Designing a nanobody against a bacterial plasmid stabilization protein

The target, a plasmid stabilization system protein: MSPRRRLVFRPGARAEIREARGWYEARVAGLGRRFLADLDATMTHIVERPEMYQAIADSSGDRRALLRRFPYSVVYRVTSAEIVVLACLHHRQDLDAWRPPAR

The starting nanobody, numbered sequentially along its chain: EVQLVESGGGLVRAGGSLRLSCAASLRDFDLFIAKMGWFRQDPGKEREFVAAIRWLSGVTSYPDSVKGRFTISKDNARNAVYLQMNNLKPEDTAVYYCAVDTTFSSNFWDFDYWGQGTQVTVSS

The two are predicted to dock like this:
Amino acid sequence: MSPRRRLVFRPGARAEIREARGWYEARVAGLGRRFLADLDATMTHIVERPEMYQAIADSSGDRRALLRRFPYSVVYRVTSAEIVVLACLHHRQDLDAWRPPAR
Amino acid sequence: EVQLVESGGGLVRAGGSLRLSCAASLRDFDLFIAKMGWFRQDPGKEREFVAAIRWLSGVTSYPDSVKGRFTISKDNARNAVYLQMNNLKPEDTAVYYCAVDTTFSSNFWDFDYWGQGTQVTVSS
């Protein structure tokens, strides 16, 4: 039995999730909750099997899990003690991985 | 940090009903919780799982000892859960604790934040 890891959301990831939920809710009442339900299911899978999702190429072992119903990805890192959610990105943002950082 | 406030406990005769309430306070509650639930405990014994509800999906789970008699429900607007307890038995006497899971564990009995408890006493 694997030791239980602590789940941690980075402030940037928390902000991205809040913004996505708000954006969907503003378009259709209740859609933000459906986004969060999809995220909840994805997070449950990440916690249960952290190595199940694809590792990101050229990273230090960061992984990406796609939401099933919404065009978003959860980017996370697994350590011995933690699962760290680093970002929650729209597929359009995720598809710019090869562009130079704009910031 | 989650803070939980239980209410609705008390004394009831066997066969009667009670409804427990638990309100949670947490910034951005619906973003970062997986489920809420209820446990109970007699002095000197370990806590016993009673009911859980996954927060967004509404899927519930109960042990056989209460299935069919107890119902958990939620109110998303109030960040609250309720436990409707029907056909109460003296064996249901215990302190009932509300709980919140922020770990996203797939099982229904893992929780990381707990309330202070409310006493339920069922008399013969």

Nothing here was measured: every structure and every effect on binding is a model's prediction.

1. With serine in place of Thr103, glycine of Ser105, phenylalanine of Ser106 and threonine of Asp110, predicted binding underperforms the parent sequence. The model cannot place this binder reliably. Losing Asp110's salt bridge to the target's Arg4 may contribute.

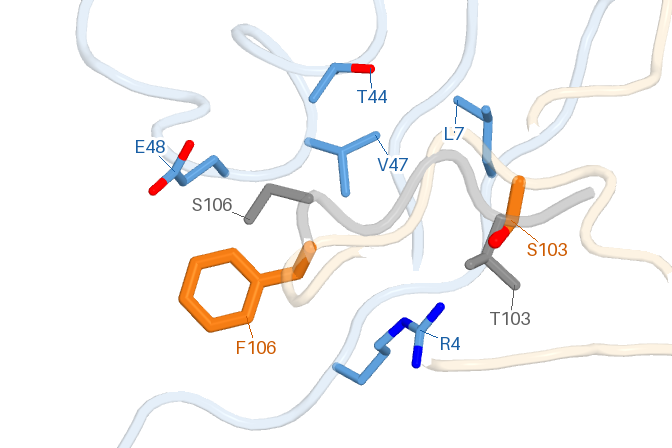
Phenylalanine in place of Ser106 and serine of Thr103, overlaid on the parent's pose near target Arg4, Thr44 and Glu48, with old side chains gray, new ones orange and target residues blue. The close-ups each come from a single predicted structure, whose polar contacts are dashed; the text counts only contacts that most of the models share.

2. With phenylalanine in place of Leu56, in CDR2, predicted binding improves greatly. Both side chains rest against the target's helical Leu36, so contacts alone don't explain the gain; perhaps the ring covers this hydrophobic surface better. This becomes the parent sequence.

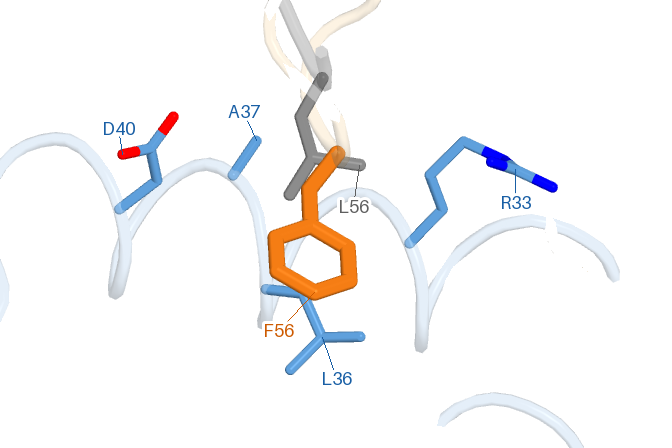
Phenylalanine in place of Leu56, near target Leu36 and Asp40.

3. Introducing threonine in place of Asp30, phenylalanine of Leu31 and glycine of Ser106 is a large predicted setback. Phe31 reaches the target's Arg6, but Thr30 loses touch with target Val8, and Gly106 cannot keep serine's hydrogen bond to target Glu48. We keep the parent.

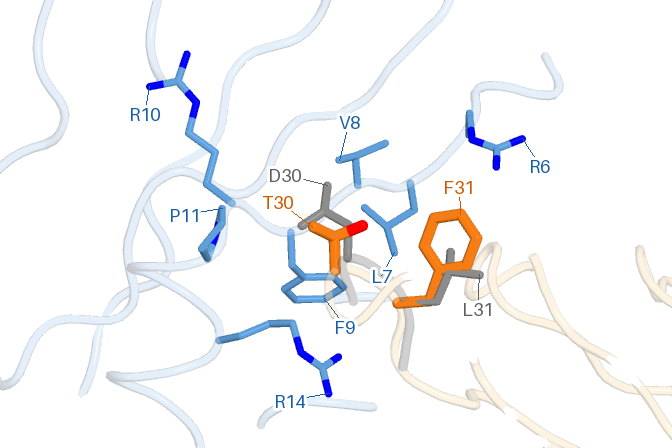
Threonine in place of Asp30 and phenylalanine of Leu31, near target Arg6 and Val8.

4. My read on proline in place of Phe29 and arginine of both Asp30 and Ser106: probably a large gain in predicted affinity. Arg30 adds a salt bridge to the target's Glu82, despite sitting near its positive Arg6. Arg106 bridges to target Glu48 and hydrogen-bonds to His45. Pro29 retains a backbone bond to target Arg14. The charge pairs plausibly help, and we carry all three mutations forward.

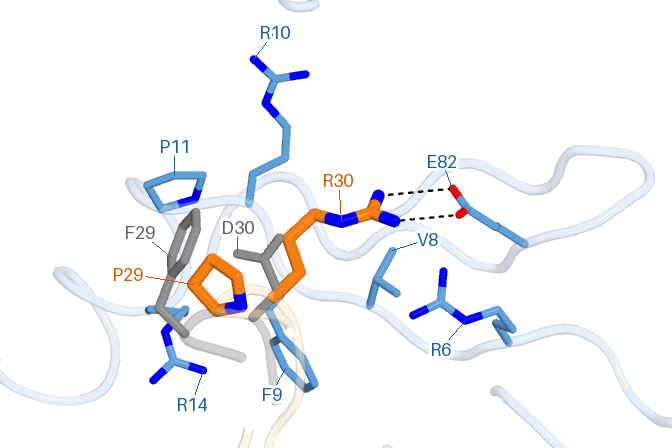
Arginine in place of Asp30 and proline of Phe29, near target Arg6, Arg14 and Glu82.

5. We put isoleucine in place of Leu31, leucine of Phe56, glutamine of Phe104 and proline of Arg106, and predicted affinity holds steady. Pro106 gives up the bridge to the target's Glu48, while Gln104 adds hydrogen bonds to its Asp40 and Thr44. Gains and losses may cancel; the parent stays.

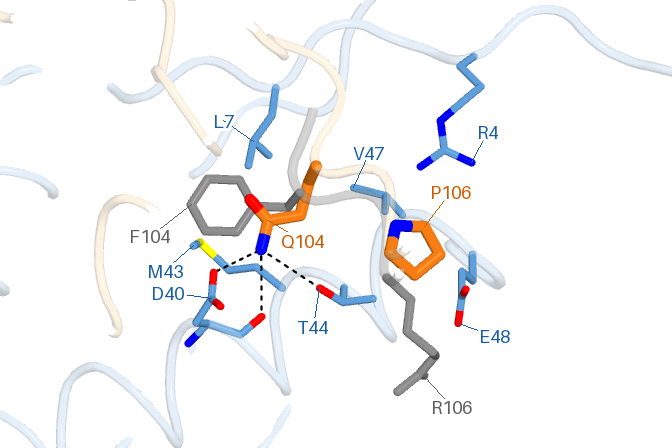
Glutamine in place of Phe104 and proline of Arg106, near target Asp40, Thr44 and Glu48.

6. With tyrosine in place of Asp28, isoleucine of Phe56, valine of Ser57 and leucine of Arg106, predicted binding falls far short of the parent's. No dependable pose emerges. The mutations remove the partners of the target's charged Arg6 and Glu48 and reshape CDR2, so we cannot single out a cause.

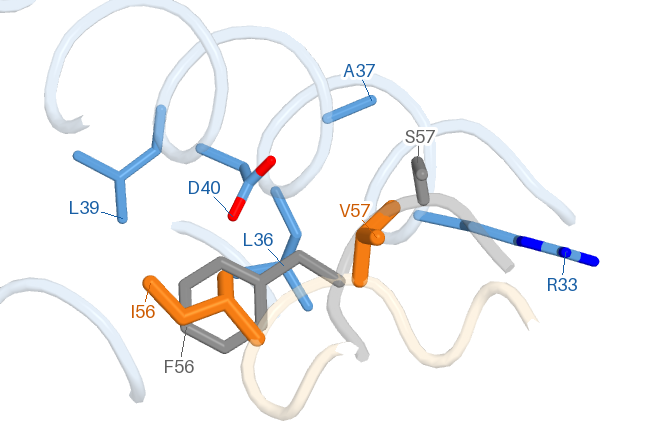
Isoleucine in place of Phe56 and valine of Ser57, near target Leu36 and Ala37.

7. After aspartate in place of Arg30, leucine of Phe56, serine of Thr103 and isoleucine of Phe104, predicted binding deteriorates sharply. Asp30 loses the target's Val8 and Glu82, Leu56 its Leu36, Ser103 a hydrogen bond to its Arg4, and Ile104 its Phe9 and Asp40. I suspect the charge reversal, since an acid cannot pair with glutamate, but it isn't isolated.

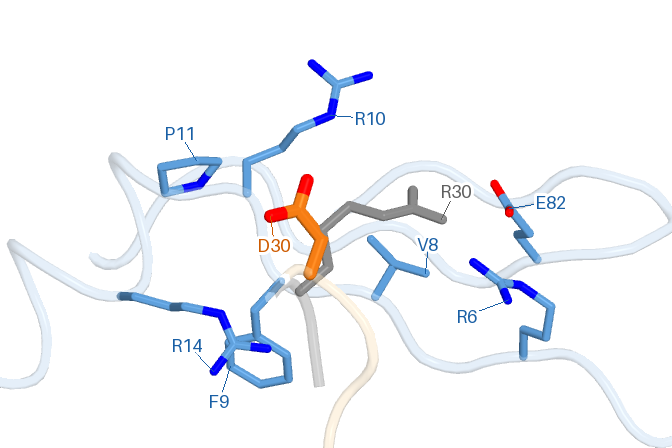
Aspartate in place of Arg30, near target Val8 and Glu82.

8. Introducing histidine in place of Arg54, tyrosine of Phe56 and glutamine of Phe104 is a major setback for predicted binding. The pose is uncertain. Gln104 was tolerated in design 5, so suspicion falls on CDR2, where mostly neutral histidine is a poor substitute for arginine's salt bridge to the target's Asp40.

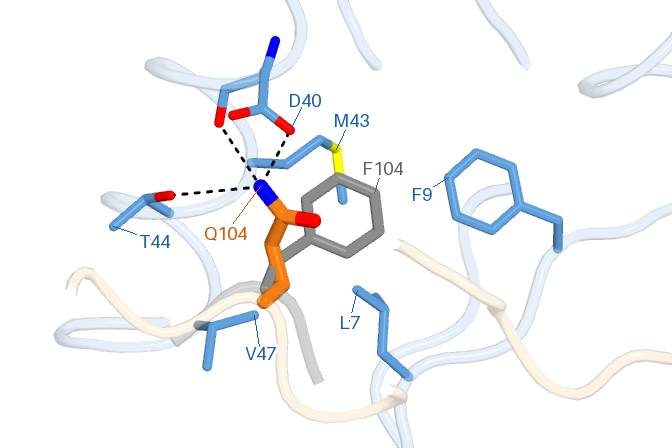
Glutamine in place of Phe104, near target Leu7, Asp40 and Met43.

9. My read on valine in place of both Leu31 and Thr102, tyrosine of Phe104 and proline of Phe108: probably a gain in predicted affinity. Val102 and the binder's unchanged Phe32 now form backbone hydrogen bonds with the target's strand at Leu7. Tyr104 keeps hydrophobic contact with target Leu7 and Met43, reaches Thr44 and Val47, and hydrogen-bonds to Asp40, suiting this partly polar patch. Val31 meets target Arg6; Pro108 makes no lasting contact. Together they give our new parent sequence.

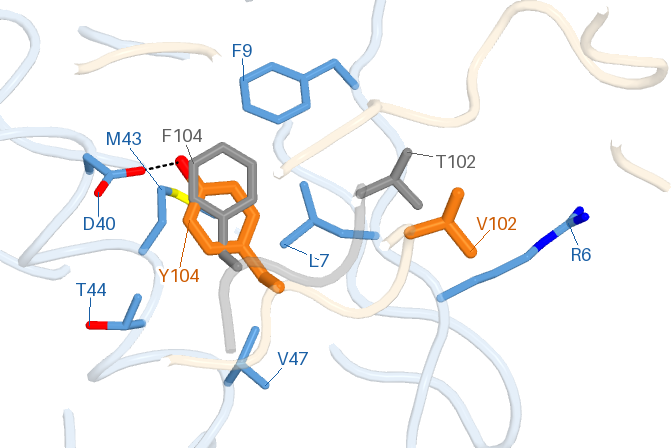
Tyrosine in place of Phe104 and valine of Thr102, near target Leu7, Asp40 and Met43.

10. We put isoleucine in place of Val31, leucine of Phe56, glutamine of Tyr104 and proline of Arg106, and computed affinity barely moves. Leu56 loses the target's Phe9 and Ile17, and Pro106 its His45 and Glu48. Gln104's extra hydrogen bonds, to target Thr44 and the Asp40 backbone, may compensate. The parent stays.

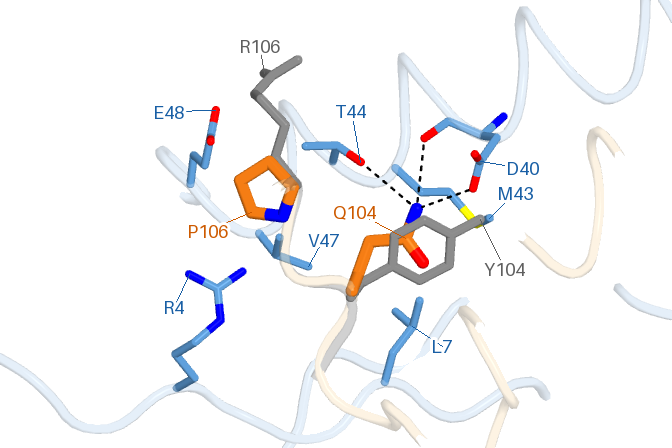
Glutamine in place of Tyr104 and proline of Arg106, near target Asp40, Thr44 and Glu48.

11. With leucine in place of both Phe32 and Arg54, tryptophan of Phe56 and glycine of Ser105, predicted binding badly underperforms the parent. Without a trustworthy pose we can only infer why: the bridge to the target's Asp40 is gone, and both rings against its Phe9 are replaced.

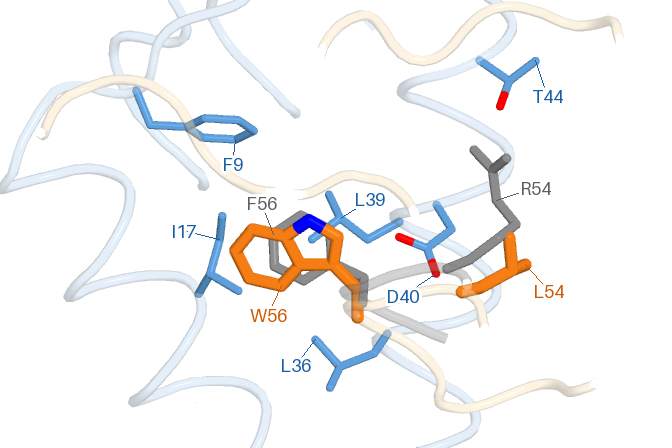
Tryptophan in place of Phe56 and leucine of Arg54, near target Phe9, Leu36 and Asp40.

12. Following tyrosine in place of Val31, lysine of Tyr104 and tryptophan of Asp110, modelled binding worsens greatly. The model settles on no clear arrangement. Lysine would bring charge against the target's hydrophobic Leu7 and Met43, and tryptophan cannot form the bridge to its Arg4; either could hurt.

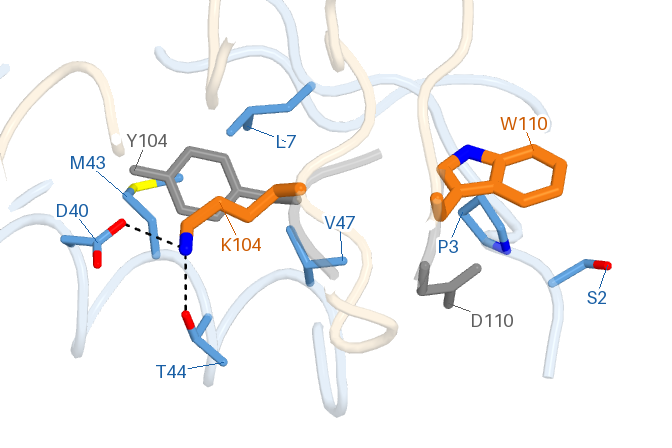
Lysine in place of Tyr104 and tryptophan of Asp110, near target Leu7, Asp40 and Met43.

13. Introducing isoleucine in place of Val31, leucine of Phe56, threonine of Val102 and proline of Arg106 is a predicted setback. Positions 102 and 32 both lose their backbone bonds to the target's Leu7. Design 10 tolerated the other three mutations, but had Val102 and Gln104, so the difference could be weaker strand pairing or missing compensation from glutamine.

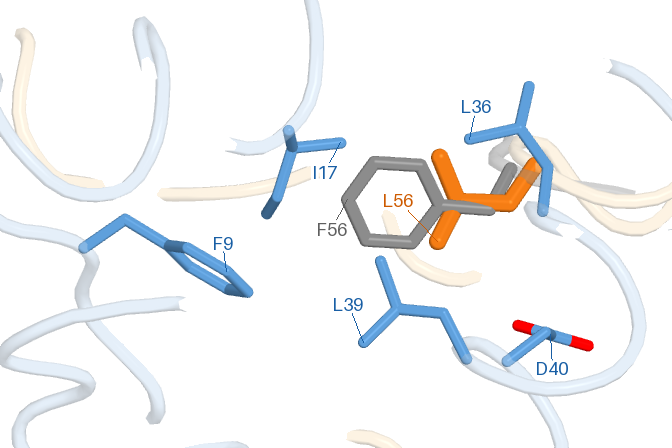
Leucine in place of Phe56, near target Phe9, Ile17 and Leu36.

14. My read on threonine in place of Arg30 and glycine of both Asp101 and Tyr104: probably a large loss in predicted affinity. Thr30 keeps its backbone bonds but loses the target's Val8 and Glu82. Gly104, with no side chain, only grazes target Leu7 and Val47, likely leaving that patch bare. Position 101 has no stable contact either way.

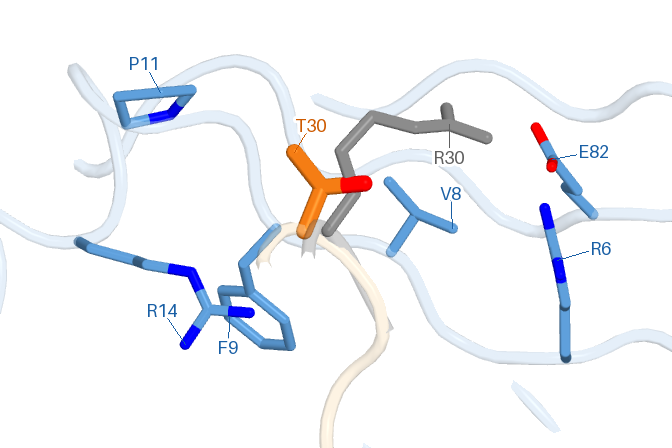
Threonine in place of Arg30, near target Val8 and Glu82.

15. We put valine in place of Arg30, isoleucine of Val31 and proline of Ser57, and predicted affinity falls steeply. Val30 still touches the target's Val8 but cannot bridge to Glu82. Ile31 loses target Arg6, as it did in the neutral design 10. Pro57 keeps serine's contacts, though it may strain the loop. The lost bridge is my leading suspect.

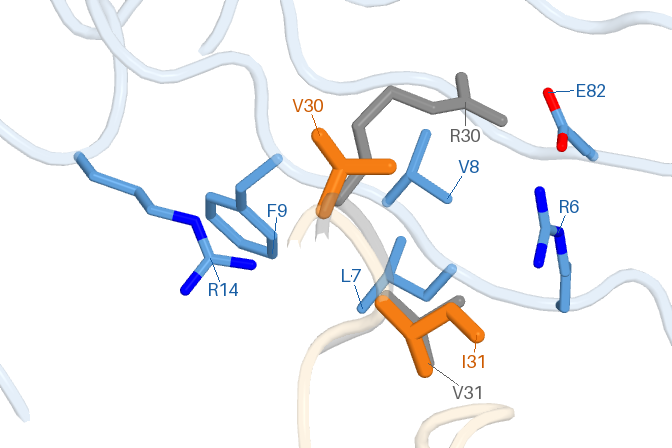
Valine in place of Arg30 and isoleucine of Val31, near target Arg6, Val8 and Glu82.

16. With glutamate in place of Asp28, serine of Trp55, glutamate of Trp109 and threonine of Asp112, predicted binding outperforms the parent. The contacts don't readily explain it. Positions 28 and 112 lose salt bridges to the target's Arg6 and Arg4, and neither tryptophan made a lasting contact. Relieving repulsion between Asp28 and target Glu82 may help. We keep all four mutations.

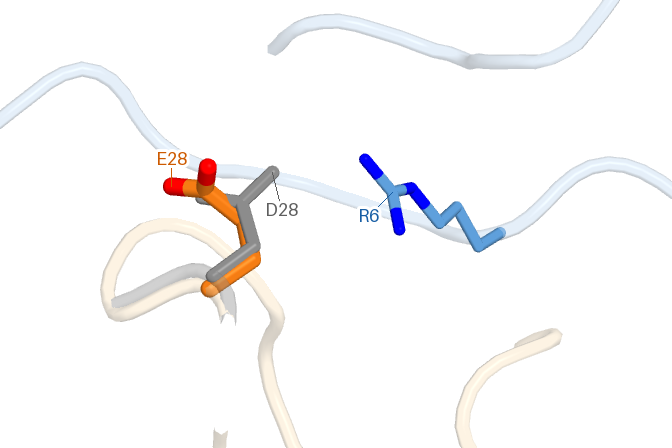
Glutamate in place of Asp28, near target Arg6.

Design 16 is the best overall, combining the mutations of designs 2, 4, 9 and 16, with a confidently modelled interface and far better predicted binding than the start: EVQLVESGGGLVRAGGSLRLSCAASLREPRVFIAKMGWFRQDPGKEREFVAAIRSFSGVTSYPDSVKGRFTISKDNARNAVYLQMNNLKPEDTAVYYCAVDVTYSRNPEDFTYWGQGTQVTVSS

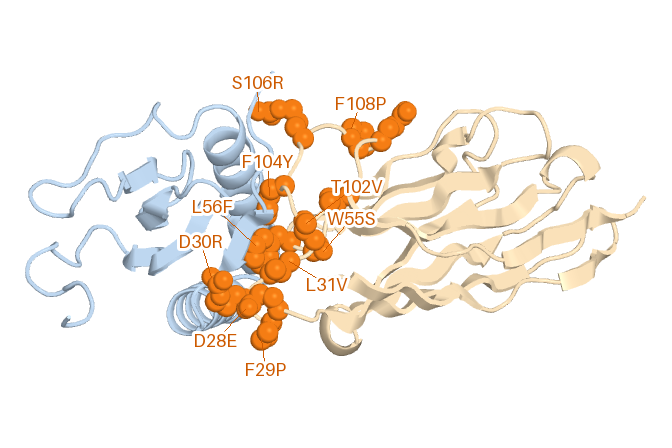
The final complex, with the target pale blue, the binder pale orange and side chains differing from the start as orange spheres.

So what does this target want? The predictions favor hydrophobic contact ringed by matched charges. Phenylalanine at binder position 56, the only mutation tested alone, covers the target's Phe9, Ile17, Leu36 and Leu39. Position 104 suits a side chain that both covers target Leu7 and Met43 and hydrogen-bonds to Asp40: tyrosine, or possibly glutamine. The binder's Arg30, Phe32 and Val102 make backbone bonds to the target's strand at Leu7 and Phe9.

Around these, the predictions favor binder Arg30 facing target Glu82, Arg54 facing Asp40, and Asp110 facing Arg4. Binder Arg106 pairs with target Glu48 but seems more negotiable, as does Phe56, when glutamine occupies 104.

They argue against replacing Arg30, Arg54 or Asp110, and against glycine or lysine at 104. Every design doing so was predicted to bind worse, though always with other mutations alongside.